The target is a DUF1398 domain-containing protein from Alphaproteobacteria, possibly a single domain of a longer chain.

Target sequence: MHNHVKSIVEECSKGSEENRLNFPQVIAKLAEAGVEGYFADLRRSNKIYYLPDGTSIEMASAPVEFPVAATFDATGVETAVRQAQRSEITYRIFCESVMAAGCAGYLVSLPGRRVVYFGRTAELHVEHFPSAN

The starting design is a 78-residue minibinder: NYELGQRLASALFRMLKENGASPEAKDEAPRLYRNFMKSAENPKNAKKAMKEFKRKVRELLKKNGLSDDDEELKELLQ

The two are predicted to dock like this:
Amino acid sequence: MHNHVKSIVEECSKGSEENRLNFPQVIAKLAEAGVEGYFADLRRSNKIYYLPDGTSIEMASAPVEFPVAATFDATGVETAVRQAQRSEITYRIFCESVMAAGCAGYLVSLPGRRVVYFGRTAELHVEHFPSAN
Amino acid sequence: NYELGQRLASALFRMLKENGASPEAKDEAPRLYRNFMKSAENPKNAKKAMKEFKRKVRELLKKNGLSDDDEELKELLQ
Repeated sequence: MHNHVKSIVEECSKGSEENRLNFPQVIAKLAEAGVEGYFADLRRSNKIYYLPDGTSIEMASAPVEFPVAATFDATGVETAVRQAQRSEITYRIFCESVMAAGCAGYLVSLPGRRVVYFGRTAELHVEHFPSAN
Repeated sequence: NYELGQRLASALFRMLKENGASPEAKDEAPRLYRNFMKSAENPKNAKKAMKEFKRKVRELLKKNGLSDDDEELKELLQ
């Protein structure tokens, strides 16, 4: 039943890692597929995509063998987000950059139109989706 | 550029991990990379930021009794 959704999730994950899809393109595809949001676990190198019916799809990510800093630096996360938004860094470098800033993972919510980046001590930094101007 | 910075940071972390560096030393590697990324955000500062990053990497290796004899690290620190 969810084979079509799983195919789209796989393309979003692979496309992002291969730098063929940027974040807005990923969000558009996930929204069209009916995905509610996803959680990226940077220490485990996986993502879990959530559907409104309570089911989920787990996707392995390319491993990032880089440490998550003990101290959370929201400014460092913001810097990496801006660099990614400007297409100045690859997804791999983005992951390493936010991990260096203490980010252990992030939650994307399509209805909430935001990403929550969180640290090992539960500090957080919220990035809202750009306005639809 | 960012790719070179990432390679240097990864090589630094590898060296610290393989040589059993303290948790404090291993946490310093991401801190140095984070500082480099912040400084390099302004393209006018990119060369200066890379130079400072390399200097800090050499200092951290020396503080932990490690050299830059490793072929990959030696190349990246040039």

The site spans two helical stretches of the target, T75 to R86 and R92 to A101, and the loops around F66, D73 and I89. The binder meets it with its first two helices. Every structure and outcome here is a computer prediction, and none comes from an experiment. Each variant is built on the working design, the best one so far, and compared with it. Edits always name binder residues.

What do Y2N and F13I, both in helix 1, do to the starting design? Predicted affinity falls. Y2 hydrogen-bonds to the target's Q83 and lies against E88, I89 and I93, while F13 rests on target P67. With both rings gone, the variant cannot be placed reliably. Lost nonpolar contact is a plausible cause, and the starting design stays.

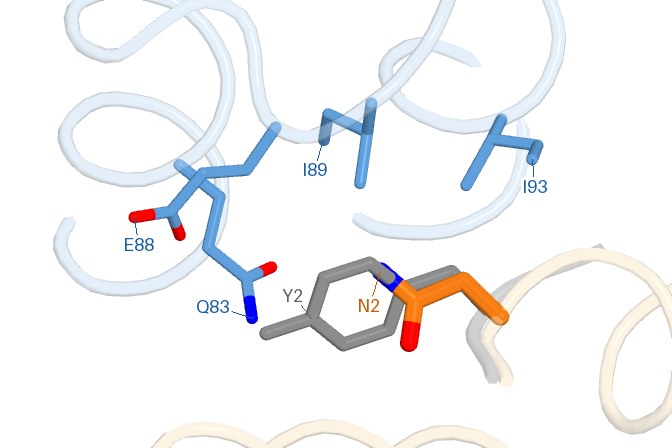
Y2N is shown near target Q83, E88, I89 and I93, with the old side chain gray, the new one orange and target residues blue. In every panel, a dashed line is a polar contact in that particular model; the text follows the consensus of the predictions, so the two can differ.

How does helix 1 fare with Q6S and F13Y? Computed binding goes up, and this becomes the working design. Like the glutamine, S6 touches target I93 and hydrogen-bonds to E96, but it also bonds to R92. Y13 covers target F66 as well as P67. Binder E3 gains a salt bridge to R92 and S10 a hydrogen bond to E96, while D27 and R34 lose bonds to the target backbone. A shorter residue at 6 may let its neighbors approach, though the credit belongs to the pair.

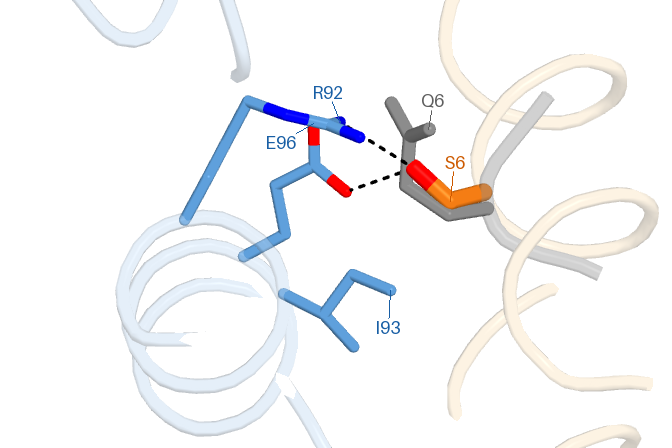
Q6S is shown with target R92, I93 and E96.

What about M37S alone, in helix 2? It is expected to hurt, so methionine stays. M37 only grazes target Q83 and S97, and serine keeps just the brush with Q83. Binder D27 regains its bond to target A70, but helix 1 loses the bonds from S6 to R92 and S10 to E96, along with Y13's contact with F66. The methionine may help set how the whole binder sits.

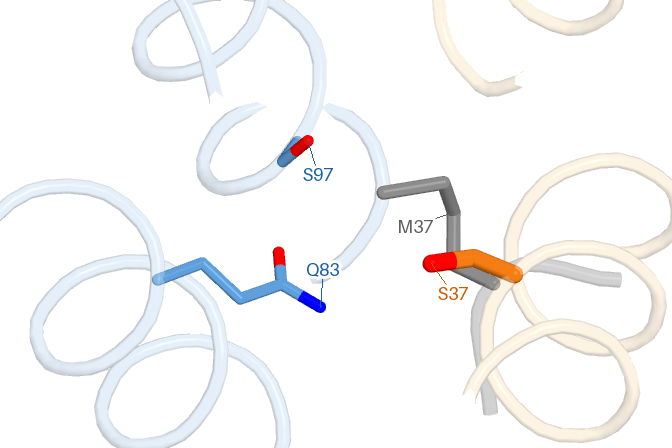
M37S is shown with target Q83 and S97.

Where do P30Y and E41V, also in helix 2, lead? Predicted affinity falls sharply, and both are dropped. P30 nestles among target F66, P67, A69 and A100, while E41 lightly touches T79 and Q83. The variant has no dependable placement. Tyrosine may be too large for the proline's niche, but the loss of the acid could also matter.

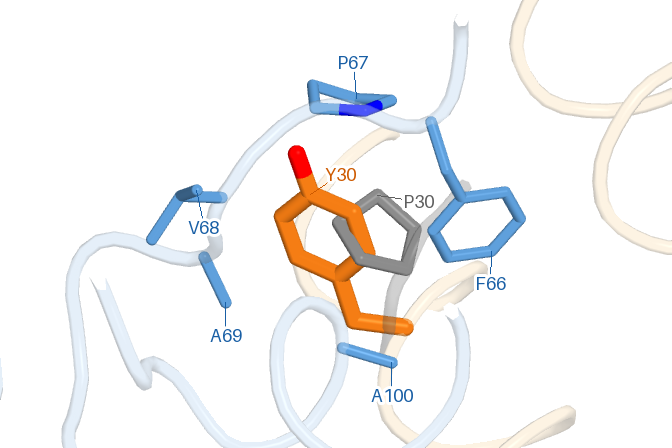
P30Y is shown with target F66, P67, V68, A69 and A100.

What follows from Y13R and K17S in helix 1? Computed binding goes far down, leaving the working design as it is. Y13 lies on target F66 and P67, and K17 forms a salt bridge with E65. The edits remove a ring from a nonpolar patch and a positive charge from beside an acid. Either could explain why the bound position becomes uncertain.

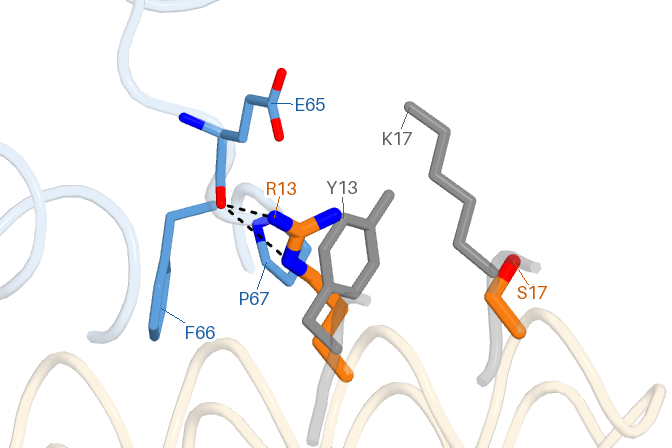
Y13R and K17S are shown with target E65, F66 and P67.

How do two tryptophans, S6W and A9W, work out? They are expected to hurt badly and are not kept. S6 bonds to target R92 and E96, and A9 sits against F66. No convincing complex emerges with the large rings, probably because this face of helix 1 lies too close to the target to hold them.

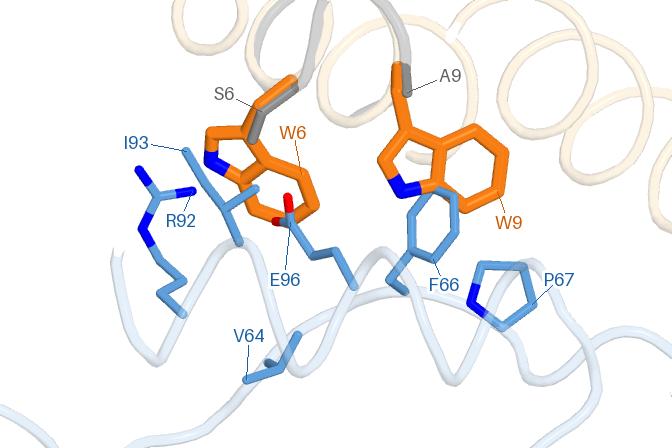
S6W and A9W, with the variant laid onto the earlier design's pose, are shown with target V64, F66, P67, R92, I93 and E96.

What does D27E do in helix 2? Predicted affinity rises, and the edit is carried forward. D27 has no lasting contact in the working design, whereas E27 hydrogen-bonds to the backbone of target A70. Binder R34 also recovers its bond to the A100 backbone, and K38 its salt bridge with D73. The charge is unchanged, so the extra carbon's reach is the likely benefit.

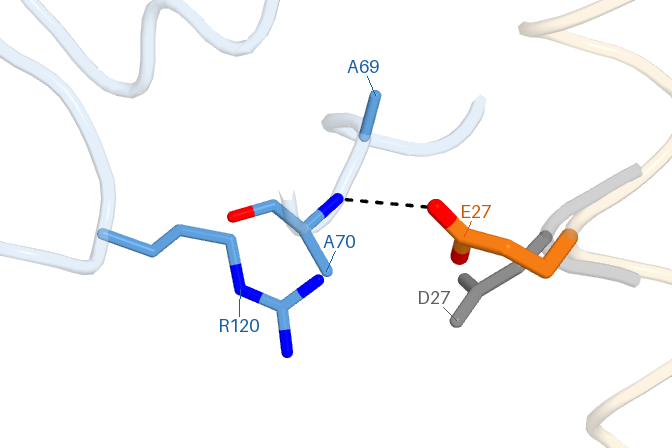
D27E is shown with target A69, A70 and R120.

And the nearby pair A29D and P30D? Computed binding drops steeply, so neither stays. A29 skims target F66, and P30 fills the space by F66, P67, A69 and A100. The variant finds no trustworthy position. Burying acids against these nonpolar residues would strip them of water without offering a charged partner.

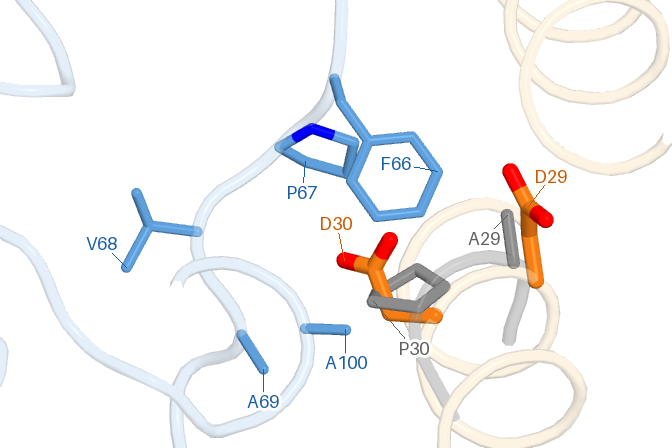
P30D and A29D, with the variant laid onto the earlier design's pose, are shown with target F66, P67, V68, A69 and A100.

What comes of Y2P and S10R in helix 1? The pair is expected to help and joins the working design. P2 gives up tyrosine's hydrogen bond to target Q83 and only brushes E88, I89 and I93. R10 replaces serine's hydrogen bond to E96 with a salt bridge, although it sits near the target's positive R92. Binder M37 settles against S97, while R34 and K38 lose some contact around D73 and A100. The new charge pair may outweigh these costs, and tyrosine at 2 is evidently dispensable.

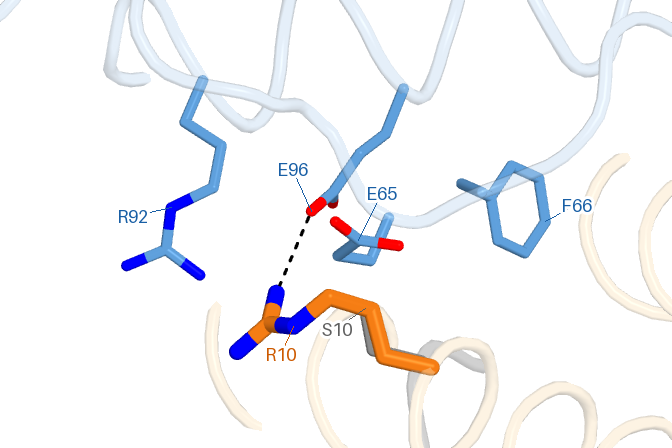
S10R is shown with target E65, F66, R92 and E96.

How does helix 2 respond to P30A and Y33F? Computed binding goes up, and both are retained. Of proline's partners, A30 keeps only target A100, and F33 lies against F66 and E96 just as the tyrosine does. Binder M37 loses its hold on S97, but E27 now rests on A69 and A70 and bonds to the T71 backbone. Trimming these side chains may let helix 2 settle closer to that loop.

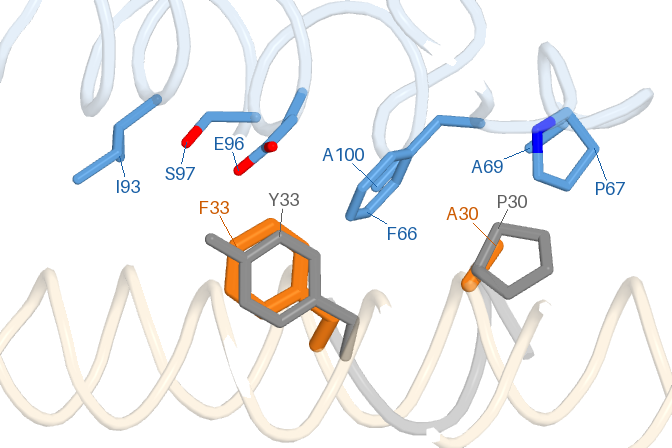
Y33F and P30A are shown with target F66, P67, A69, I93, E96, S97 and A100.

What happens with E27V and E41A, toward opposite ends of helix 2? Predicted affinity falls a long way, and the glutamates remain. E27 hydrogen-bonds to target A70 and T71, while V27 makes no lasting contact. E41 lies against T79 and forms a salt bridge with R86, while A41 merely grazes T79 and Q83. The helix appears to lose a polar anchor at each end.

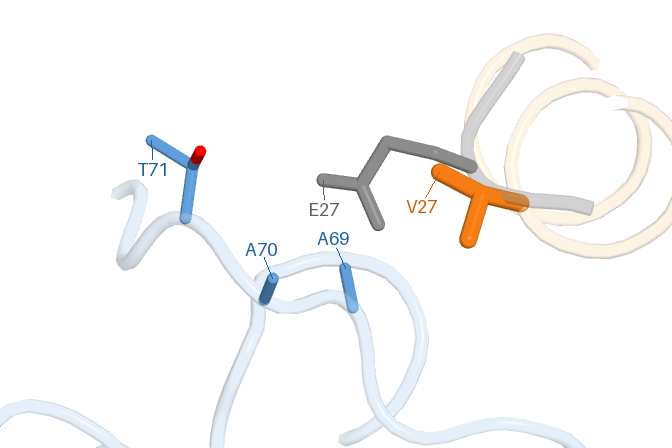
E27V is shown with target A69, A70 and T71.

What is the effect of S6D and E41M? Computed binding goes down markedly, and the variant is set aside. D6 gains a salt bridge to target R92, but it puts a negative charge beside E96, serine's hydrogen-bond partner. M41 touches T79 and R82 but cannot pair with R86. Repulsion at one position and a lost bridge at the other may both contribute.

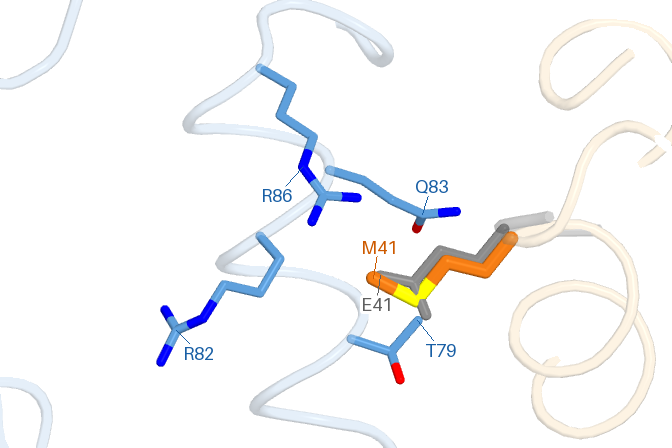
E41M is shown with target T79, R82, Q83 and R86.

Where do S6Y and A30V take the design? They are expected to hurt considerably, so nothing changes. S6 fits against target I93 and E96, and A30 against A100. With both enlarged, the binder's placement is unreliable. Crowding is a reasonable guess, though this variant cannot show which position is responsible.

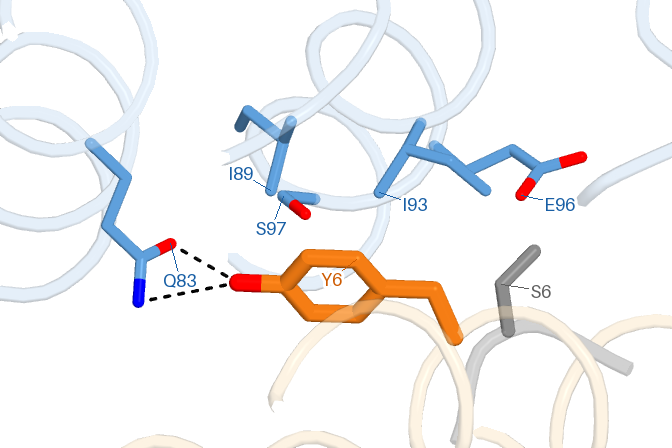
S6Y is shown with target Q83, I89, I93, E96 and S97.

What do P2L in helix 1 and K26E in helix 2 bring? Predicted affinity rises, giving a new working design. P2 touches target I89, and the longer L2 reaches Q83 as well. K26 has no steady partner, and E26 only skims P67. Elsewhere, binder R10 leans on R92, F33 meets S97, and the M37 backbone bonds to Q83. Leucine's added nonpolar surface is an appealing explanation, but E26 may contribute too.

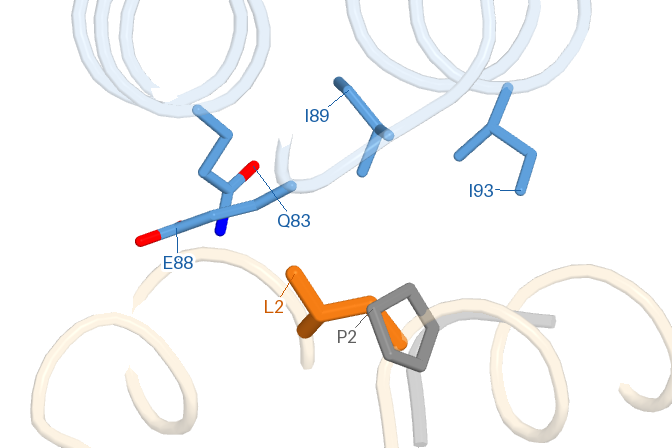
P2L is shown with target Q83, E88, I89 and I93.

How do A30H and M37Q turn out in helix 2? Computed binding goes far down, and both are discarded. H30 touches target P67 and A69 in addition to A100, and Q37 trades methionine's backbone bond to Q83 for a hydrogen bond to S97. Helix 1 gains a contact between R10 and target F66, but L2 leaves Q83, R10 leaves R92 and Y13 leaves E65. The new contacts may come at the price of a poorer overall fit.

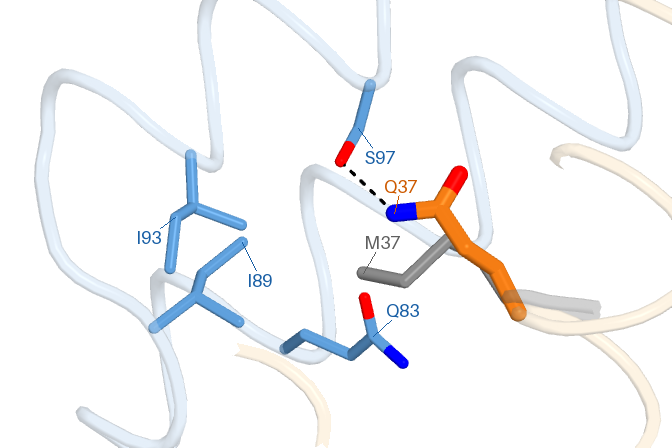
M37Q is shown with target Q83, I89, I93 and S97.

What about the aromatic pair R34Y and M37F? Predicted affinity falls heavily, so the working design stands. R34 forms a salt bridge with target D73 and bonds to the A100 backbone, and Y34 replaces these links with a hydrogen bond to D73. F37 spreads over T79, A80, Q83 and S97, yet binder E27 loses contacts with A69 and A70, and L2 with Q83. The rings may prop the binder away from the target while sacrificing a charge pair.

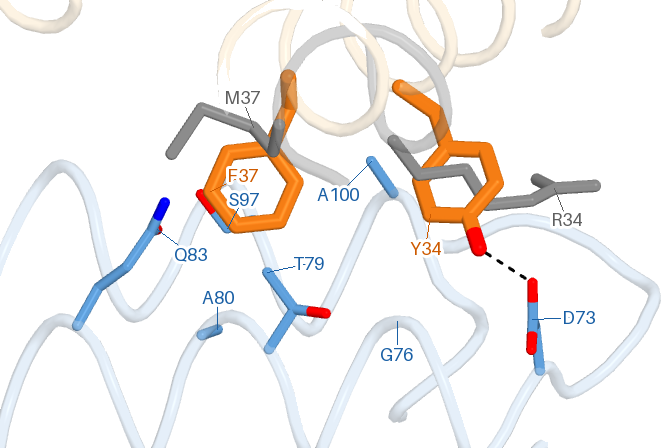
R34Y and M37F are shown with target D73, G76, T79, A80, Q83, S97 and A100.

What results from A29L and E41D in helix 2? They are expected to help, and both are kept. A29 has no steady contact, and L29 just brushes target P67. D41 preserves glutamate's contact with T79 and its salt bridge to R86, and adds a hydrogen bond to Q83, despite lying near the negative E88. The shorter acid may fit this polar cluster better, though leucine's share is unknown.

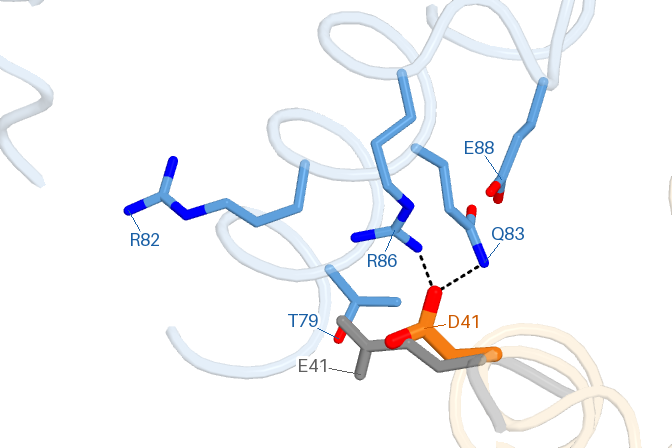
E41D is shown with target T79, R82, Q83, R86 and E88.

This variant is the best overall, with a confidently modelled interface and predicted binding far above the start. It carries Y2L, Q6S, S10R, F13Y, K26E, D27E, A29L, P30A, Y33F and E41D.

Final sequence: NLELGSRLARALYRMLKENGASPEAEEELARLFRNFMKSADNPKNAKKAMKEFKRKVRELLKKNGLSDDDEELKELLQ

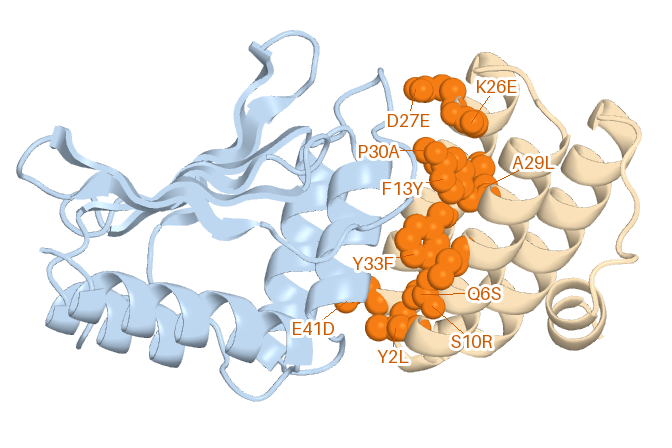
The whole final complex shows the target in pale blue and the binder in pale orange, with side chains that differ from the start as orange spheres.

Against this target, the predictions favor a close-fitting nonpolar center held by polar anchors. Aromatic rings at binder positions 13 and 33 cover the target's F66 region, small residues at 6, 9 and 30 sit where space seems tight, and leucine at 2 meets I89. The anchors are arginine at 10 for target E96, glutamate at 27 for the A70 and T71 backbone, arginine at 34 and lysine at 38 for D73, and an acid at 41 for R86. Methionine is favored at 37 despite its modest contacts.

The predictions disfavor bulk at 6, 9 and 30, acids facing target E96 or the nonpolar patch by F66, and giving up the ring at 13 or the charges at 27, 34 and 41. Only positions 27 and 37 are tested through single edits, so the other preferences rest on paired changes and modelled contacts.